Antibody Fv design against a Burkholderia immunity protein

The target was immunity protein 22 of a polymorphic toxin system from Burkholderia, possibly just one domain of it.

Target sequence: MEKANKVSVWVGKFTDDDDLTDYIENAYDENGDSFNQFRDDTGIDWFDDGFREADMLQPDLSLRENLVGFSWIDSFADVLILQLEAMRSADDNGLILLYNFQYENAESVRPASRVRFVGTFDFQT

Starting antibody Fv: VH: EVKLQQSGAELVKPGASVKLSCTASGFDSTFRYLHWVKQRPGQGLEWIGRINTRNGSTKYDPKFQGKATITVDMYSNIAYLRLTSLTSEDTAVYYCGRYQVPFPFDLWGAGTTVTVSS VL: DIELTQSPSSVPVTLGESVSISCRSSTSLQNPSGNNYLYWFLQRPGQSPQLLIYYATNLLSGVSDRFSGSGSGTDFTLRISRVEAGDFGVYYCLQYSEDSVTFGSGTKLEIK

Co-folded model of the target and the binder:
């Protein structure tokens, strides 16, 4: 749900940037109804696309180097890195962030979900 | 303070190509999305396209496909706009600008003037 | 493609007066949470544009509260109270989404 100054973060396994993009972007059927694999996996009804950032993690870069360029990252990078080090597996090579969003559905996530919730953090603009 | 620094003015002949640059400088100078915008003399602003500075992926306004190519050198973190087959219609100021959630274009370069003259 | 039409194209204003500028979108810019993907910029003569208003109504930090944005869906207004010398230039609305970015046609605010 929308929550000012909160950023929610997920990790997952993706084959490349196109796979990640297809996972997080809306697709539309013939009736104009939207489909979004990330929303289906996480149980999120809707999120503001302008507040979503995502990217592949480069295996030859540190976590801090991989986080460079995400919006307002300096205000929460240290806490995020600690959490990622505690729970990220080697297979997790993609990162998804929702800004101004507090995730509350972690216990209802589908067993086949491609993503795992990392946590919600405070950020400062 | 973060600034976007753009390359200097260009005077070029019709049919040529030109490559403009935009570099973030200052403390904490990185970001993921950089945009290019065209403004002809006395005219409004036209969005050209944008690049994800991390992975090089681009998106263009259809009017600029085939005219403009946006690239980035990830080592130097310099973004480029290449314009080809120049005509008098390409005479304009070209701006770079950033996106940082939730603010589109909260930071702009000073612009690069390109003049196409025979 | 989304079109943004601004009116008027030019408006002469005396210092200290108030003025309103209109931006109309060809499609609704409102999202399910009620926010509108519309933004306002001022470009002063010889300068790069400056962001003033985000999400149609929110004042960017450091921007004078003489500026206010209103509207929803397809019809948006920027109001400038007690116009000062630094307010003259061209005002642009912008729609911004992952799929498209469009600037409005511009409204020139001129000294009367």
């Amino acid at each position: 749900m929308e929550k000012a100054n909160k950023v929610s973060v997920w990790v997952g396994k993706f084959t490349d940037d196109d796979d990640l993009t297809d996972y997080i972007e809306n697709a539309y059927d013939e009736n104009g109804d939207s489909f979004n694999q990330f929303r289906d996996d996480t149980g999120i009804d809707w999120f503001d696309d302008g507040f979503r950032e995502a990217d592949m993690l480069q295996p030859d870069l540190s976590l801090r180097e991989n986080l460079v360029g995400f919006s307002w990252i300096d205000s929460f990078a240290d806490v995020l890195i600690l959490q990622l080090e505690a729970m990220r597996s080697a297979d997790d090579n993609g990162l998804i962030l929702l800004y101004n969003f507090q995730y509350e559905n972690a216990e209802s996530v589908r067993p086949a979900s491609r993503v795992r919730f990392v946590g919600t953090f405070d950020f400062q603009t | 303070e973060v600034k976007l620094q753009q390359s200097g003015a260009e005077l070029v002949k019709p049919g040529a190509s030109v490559k403009l640059s935009c570099t973030a400088s200052g403390f904490d100078s990185t970001f993921r999305y950089l945009h290019w915008v065209k403004q002809r003399p006395g005219q409004g602003l036209e969005w050209i396209g944008r690049i994800n500075t991390r992975n090089g992926s681009t998106k263009y306004d259809p009017k600029f496909q085939g005219k403009a190519t946006i690239t980035v050198d990830m080592y130097s973190n310099i973004a480029y706009l290449r314009l080809t087959s120049l005509t008098s219609e390409d005479t304009a100021v070209y701006y770079c600008g950033r996106y940082q959630v939730p603010f589109p274009f909260d930071l702009w370069g000073a612009g690069t003037t390109v003049t196409v003259s025979s | 493609d989304i079109e943004l039409t601004q009116s008027p194209s030019s408006v002469p204003v005396t210092l200290g007066e108030s003025v309103s500028i209109s931006c109309r979108s060809s499609t609704s810019l409102q999202n399910p949470s009620g926010n509108n993907y519309l933004y306002w910029f001022l470009q002063r003569p010889g300068q790069s544009p400056q962001l003033l208003i985000y999400y149609a109504t929110n004042l960017l930090s450091g921007v004078s509260d003489r500026f206010s944005g209103s509207g929803s869906g397809t019809d948006f207004t920027l109001r400038i109270s007690r116009v000062e010398a630094g307010d003259f230039g061209v005002y642009y609305c912008l729609q911004y989404s992952e799929d498209s970015v469009t600037f409005g046609s511009g409204t020139k605010l001129e000294i009367k």

The target's site was largely made of loops, with aromatic residues (Trp46, Phe51, Phe70, Trp72), acidic residues (Asp48, Asp49) and glycines (Gly50, Gly69). Neighbouring strands supplied Glu53, Asp55 and Tyr99, and helices supplied Glu65, Asn66 and Asp74. All structures and binding outcomes here came from a predictive model, and none was measured. Residues are numbered sequentially along each chain. Each round made one swap in the reference, the best design up to that point.

Round 1 made heavy-chain R54Y in CDR-H2, and predicted affinity stayed about level. Arginine had rested against target Asp55 and Asn66, hydrogen bonding to Asn66 and the Met56 backbone. Tyrosine kept a bond to Asn66 and lay against Gln58 and Leu61, while heavy-chain Asn52 gained a bond to target Asp55. The gains and losses apparently balanced, and the starting design remained the reference.

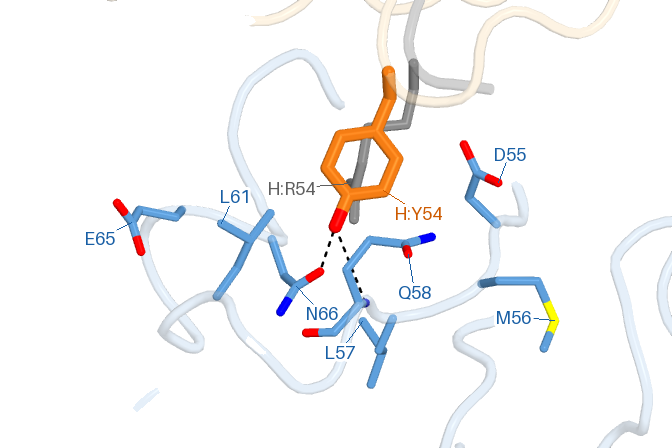
Heavy-chain R54Y near target Asp55, Gln58, Leu61 and Asn66, with the old side chain gray, the new one orange and target residues blue. Throughout, dashed lines are the polar contacts of just the one model drawn; the discussion ignores those that don't recur across predictions.

In round 2, heavy-chain Y99R in CDR-H3 raised predicted affinity. Both side chains hydrogen bonded to the backbone of target Gly50. Elsewhere, heavy-chain Asn52 and Gln100 gained bonds to target Asp55 and Ser71, respectively, and heavy-chain Arg54 traded the backbone of target Asn66 for that of Glu65. A positive charge plausibly suited this acidic surface, although Arg99 formed no salt bridge. This design became the reference.

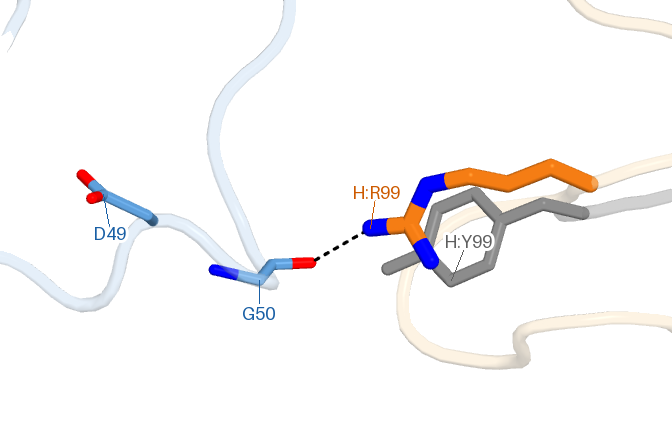
Heavy-chain Y99R beside target Asp49 and Gly50.

Round 3 tried heavy-chain P102A in CDR-H3, which was predicted to destabilize the complex greatly. Alanine contacted target Phe51 as proline had, and added a backbone hydrogen bond with Gly50. However, neighbouring heavy-chain Val101 lost its backbone bond to target Trp72. Proline's ring restricts the backbone and may have held the loop in a fitting shape, so it was retained.

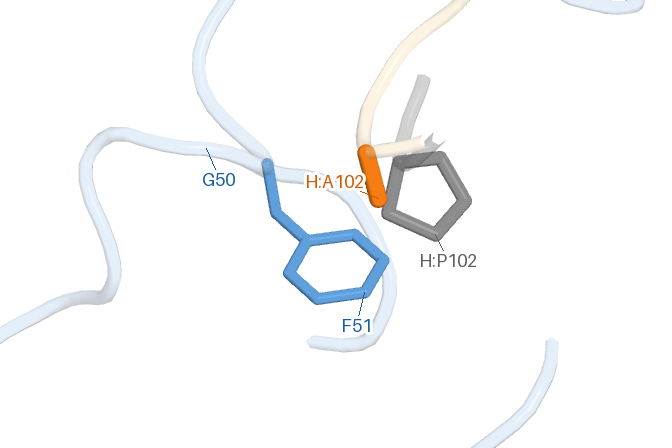
Heavy-chain P102A beside target Gly50 and Phe51.

With heavy-chain R32H in CDR-H1, round 4 gave a design less likely to bind, by the model. Arginine had formed a salt bridge with target Asp55 and hydrogen bonds to the Asn66 and Val68 backbone. Histidine, shorter and mostly neutral, made only a backbone bond with Gly69 and contact with Phe70. Heavy-chain Arg54 took over the salt bridge, but that apparently did not compensate. Arg32 stayed.

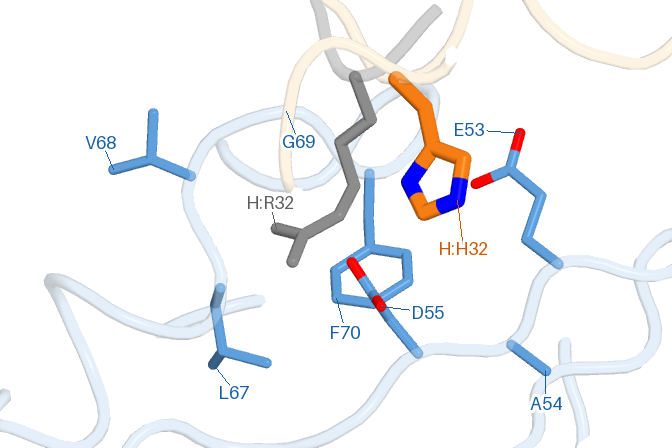
Heavy-chain R32H among target Asp55, Val68, Gly69 and Phe70.

Round 5 introduced light-chain Y55L in CDR-L2, and predicted affinity fell. Tyrosine had lain against target Asp48 and Phe51 while hydrogen bonding to Asp48. Leucine preserved only the Phe51 contact. The position seemed to need both a nonpolar surface and a hydroxyl for the carboxylate, and the swap was dropped.

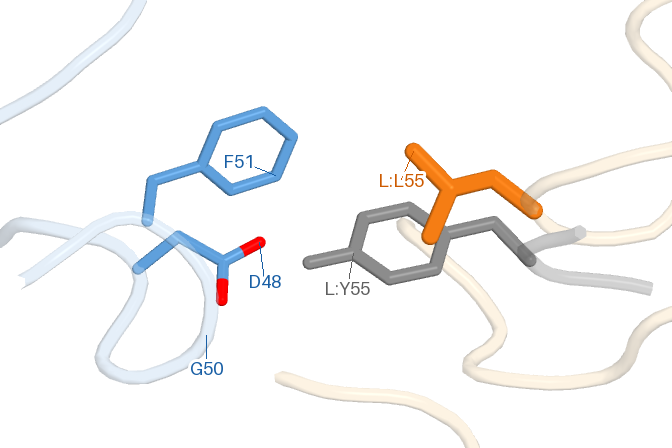
Light-chain Y55L near target Asp48, Gly50 and Phe51.

Light-chain N31Y in CDR-L1, the swap in round 6, made binding far less likely, by the model. Asparagine had rested on target Trp46, and tyrosine reached both Trp46 and Asp48. Light-chain Tyr55 stopped packing against target Asp48, and heavy-chain Asn52 and Arg54 lost bonds to target Asp55 and Glu65, respectively. New light-chain bonds to target Glu2 did not make up the difference. The large ring may have disturbed how the Fv sat, and it was not kept.

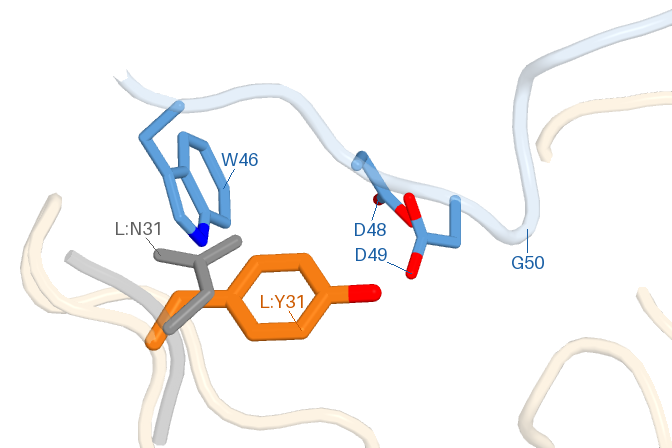
Light-chain N31Y near target Trp46 and Asp48, with the old binder superimposed on the new pose.

Round 7 put light-chain N31H at the same position and was predicted to destabilize the complex. Histidine kept asparagine's contact with target Trp46 and added a hydrogen bond to it. Again, light-chain bonds to target Glu2 appeared, while light-chain Tyr55 lost its packing on target Asp48 and heavy-chain Arg54 its bond to target Glu65. The smaller ring cost less than tyrosine, consistent with limited room. Asn31 remained.

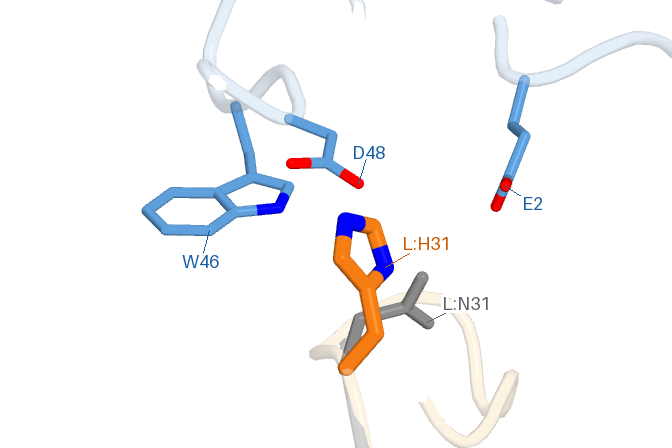
Light-chain N31H near target Glu2, Trp46 and Asp48, with the old binder superimposed on the new pose.

Round 8 made light-chain S33G in CDR-L1, and predicted affinity rose. Serine had sat against target Trp46, whereas glycine only grazed it, so the contacts did not explain the gain. Glycine can adopt backbone angles unfavorable for other residues and perhaps eased the loop's turn. The new reference carried this swap along with heavy-chain Y99R.

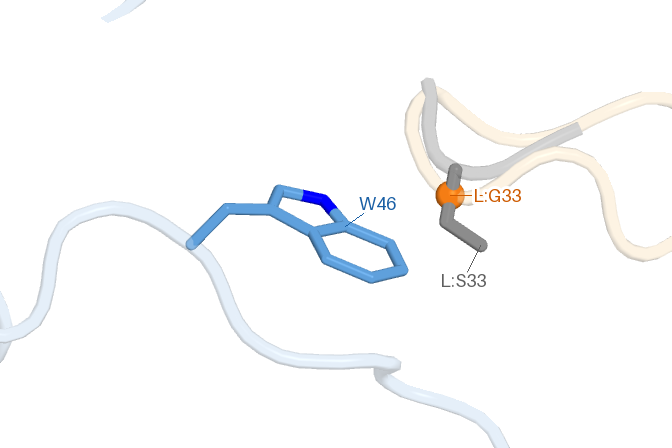
Light-chain S33G beside target Trp46.

Next door, light-chain P32H in round 9 left the design about as likely to bind, by the model. Proline and histidine both lay against target Trp46, and nothing else shifted. Either ring seemed able to cover the indole, and the reference kept proline.

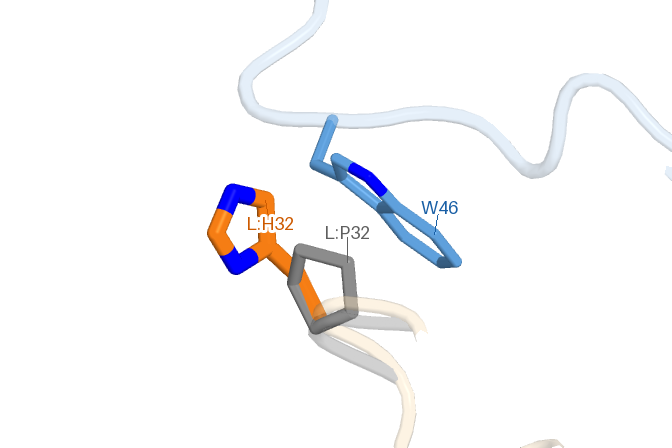
Light-chain P32H beside target Trp46.

In round 10, heavy-chain R32Y sent predicted affinity sharply down. Arginine's salt bridge to target Asp55 and its bonds to the Asn66, Val68 and Gly69 backbone disappeared. Tyrosine instead met Glu53 and Phe70 and bonded to the Ala54 backbone, and the Fv shifted on the target. As with histidine, a substitute salt bridge from heavy-chain Arg54 was not enough. Position 32 appeared to need arginine's reach, charge and hydrogen bond donors together, so Arg32 stayed.

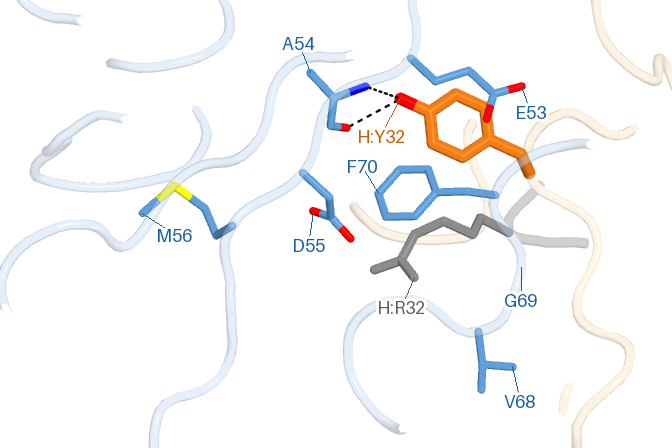
Heavy-chain R32Y among target Glu53, Ala54, Asp55, Gly69 and Phe70.

Round 11 tested heavy-chain R99F, and binding became less likely, by the model. Phenylalanine could not reproduce arginine's hydrogen bond to the target Gly50 backbone and only brushed Gly50 and Glu53. Heavy-chain Arg32 also lost its bonds to target Asn66 and Val68, gaining one to Ala54. Arginine had now outperformed both tyrosine and phenylalanine, suggesting that a charged donor suited this spot, and it was retained.

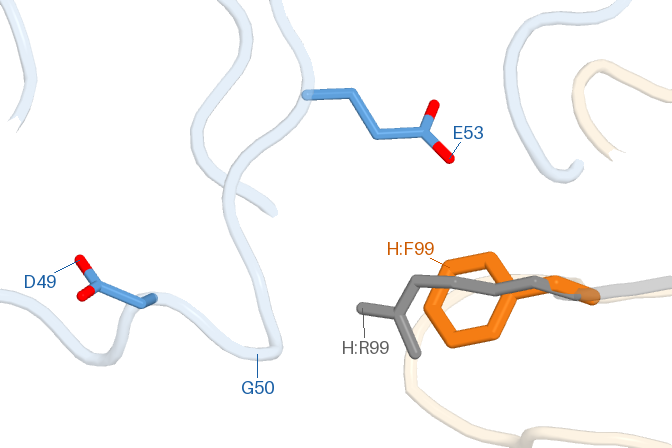
Heavy-chain R99F near target Asp49, Gly50 and Glu53.

Heavy-chain P102G, in round 12, lowered predicted affinity. Glycine gave up proline's contact with target Phe51 and made a backbone bond with Gly50. As with alanine, heavy-chain Val101 lost its bond to target Trp72. Light-chain Asn31 also lost one to target Asp48. A looser loop was again a plausible cause, though the contacts did not show why glycine cost less than alanine. The swap was discarded.

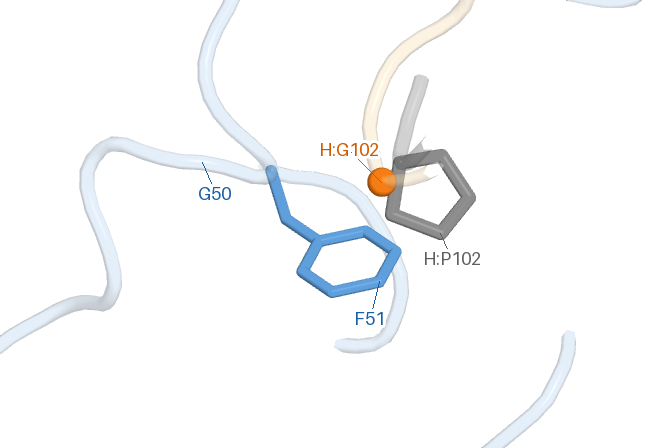
Heavy-chain P102G beside target Gly50 and Phe51.

Round 13 made heavy-chain V101L in CDR-H3, which was predicted to destabilize the complex severely. Valine had nestled among target Phe51, Glu53, Ser71 and Tyr99, with backbone hydrogen bonds to Ser71 and Trp72. Leucine touched all these residues but lost the bonds. Heavy-chain Gln100 and Phe103 came away from target Ser71 and Trp72, respectively, and heavy-chain Arg32 lost its bond to target Gly69. One extra carbon may have kept the loop from seating fully. Valine stayed.

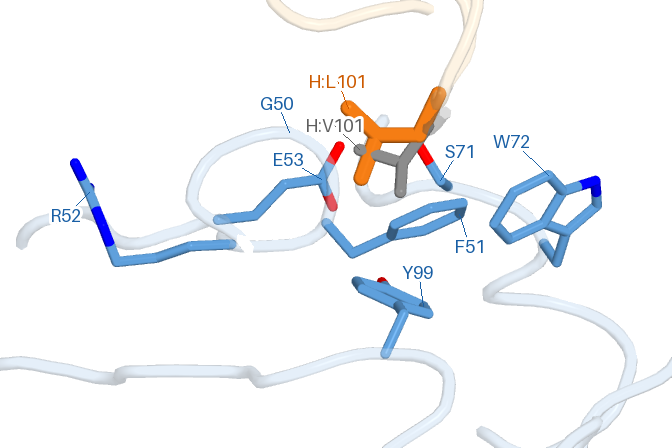
Heavy-chain V101L among target Phe51, Glu53, Ser71, Trp72 and Tyr99.

Round 14 brought heavy-chain F31Y in CDR-H1 and a fall in predicted affinity. Both rings made only glancing contact with target Gly69. The one new contact put heavy-chain Asp28 against target Asp74, where like charges may have repelled, but the evidence for that cause was thin. The reference was unchanged.

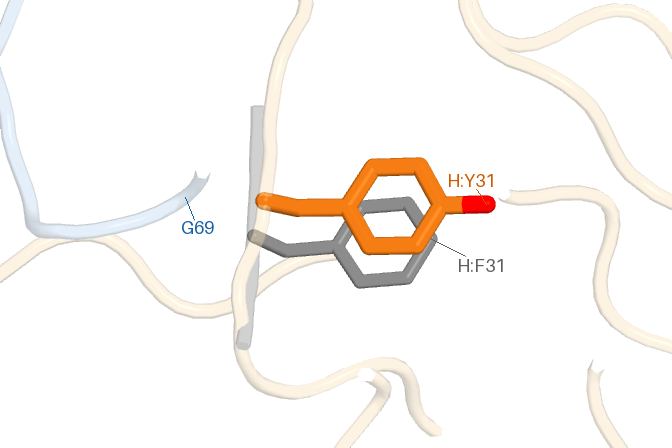
Heavy-chain F31Y near target Gly69.

For heavy-chain F103Y in CDR-H3, round 15 predicted essentially unchanged stability of the complex. Either ring lay against target Trp72, and the added hydroxyl found no partner on the target. The shared aromatic surface was probably what counted, and phenylalanine remained.

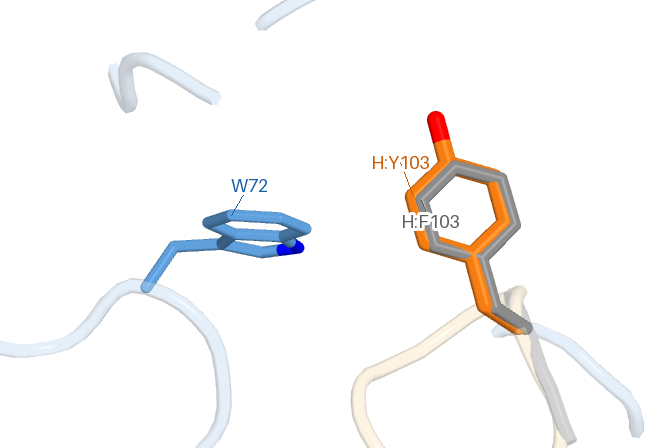
Heavy-chain F103Y beside target Trp72.

In round 16, heavy-chain P102K made the design much less likely to bind, by the model. Lysine contacted target Phe51, as proline had, but formed no salt bridge. Despite new bonds elsewhere, heavy-chain Asn52 and Arg54 lost theirs to target Asp55 and Gln58, respectively, and light-chain Tyr55 no longer packed against target Asp48. Every replacement for Pro102 had fared worse, which suggested that its rigid ring mattered. Lysine was not adopted.

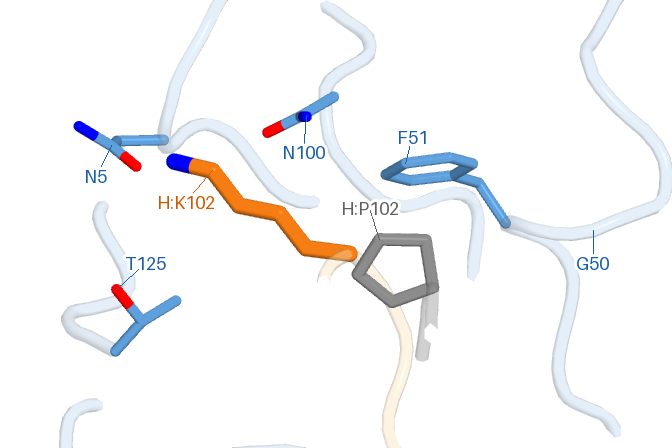
Heavy-chain P102K near target Gly50 and Phe51.

The best design overall was the reference from round 8, carrying heavy-chain Y99R and light-chain S33G. The model rated it far more likely to bind than the start and was confident in its interface.

Final Fv: VH: EVKLQQSGAELVKPGASVKLSCTASGFDSTFRYLHWVKQRPGQGLEWIGRINTRNGSTKYDPKFQGKATITVDMYSNIAYLRLTSLTSEDTAVYYCGRRQVPFPFDLWGAGTTVTVSS VL: DIELTQSPSSVPVTLGESVSISCRSSTSLQNPGGNNYLYWFLQRPGQSPQLLIYYATNLLSGVSDRFSGSGSGTDFTLRISRVEAGDFGVYYCLQYSEDSVTFGSGTKLEIK

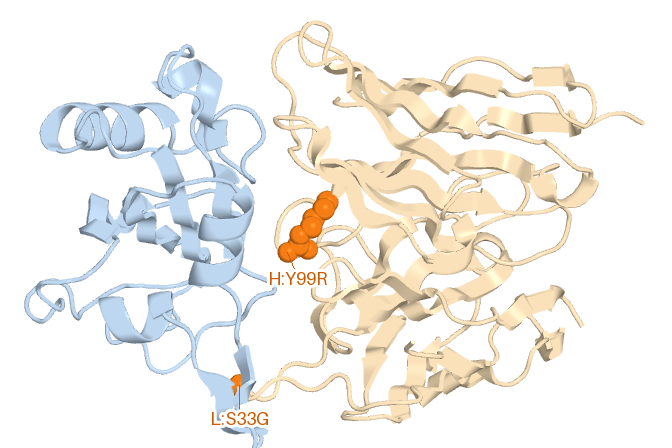
The final complex, with the target pale blue, the binder pale orange and the side chains that differ from the start as orange spheres.

The predictions favored a compact CDR-H3 tip supported by well-placed arginines. On the heavy chain, this meant Val101 bonded through its backbone to target Ser71 and Trp72, rigid Pro102 against target Phe51, and phenylalanine or tyrosine at 103 against target Trp72. Heavy-chain Arg32 tied target Asp55 to the nearby backbone, and heavy-chain Arg99 bonded to target Gly50. On the light chain, the model preferred Tyr55 for its ring and its hydrogen bond to target Asp48, a small polar Asn31 between target Trp46 and Asp48, and glycine at 33. Heavy-chain position 54 tolerated tyrosine, and light-chain position 32 tolerated histidine.

The predictions argued against aromatic rings in place of heavy-chain Arg32 or Arg99, extra bulk at heavy-chain 101 or light-chain 31, tyrosine at heavy-chain 31, leucine at light-chain 55, and replacing heavy-chain Pro102. Even on this acidic target, positive charge was favored only in particular places, and a new contact seldom helped when existing hydrogen bonds were lost with it.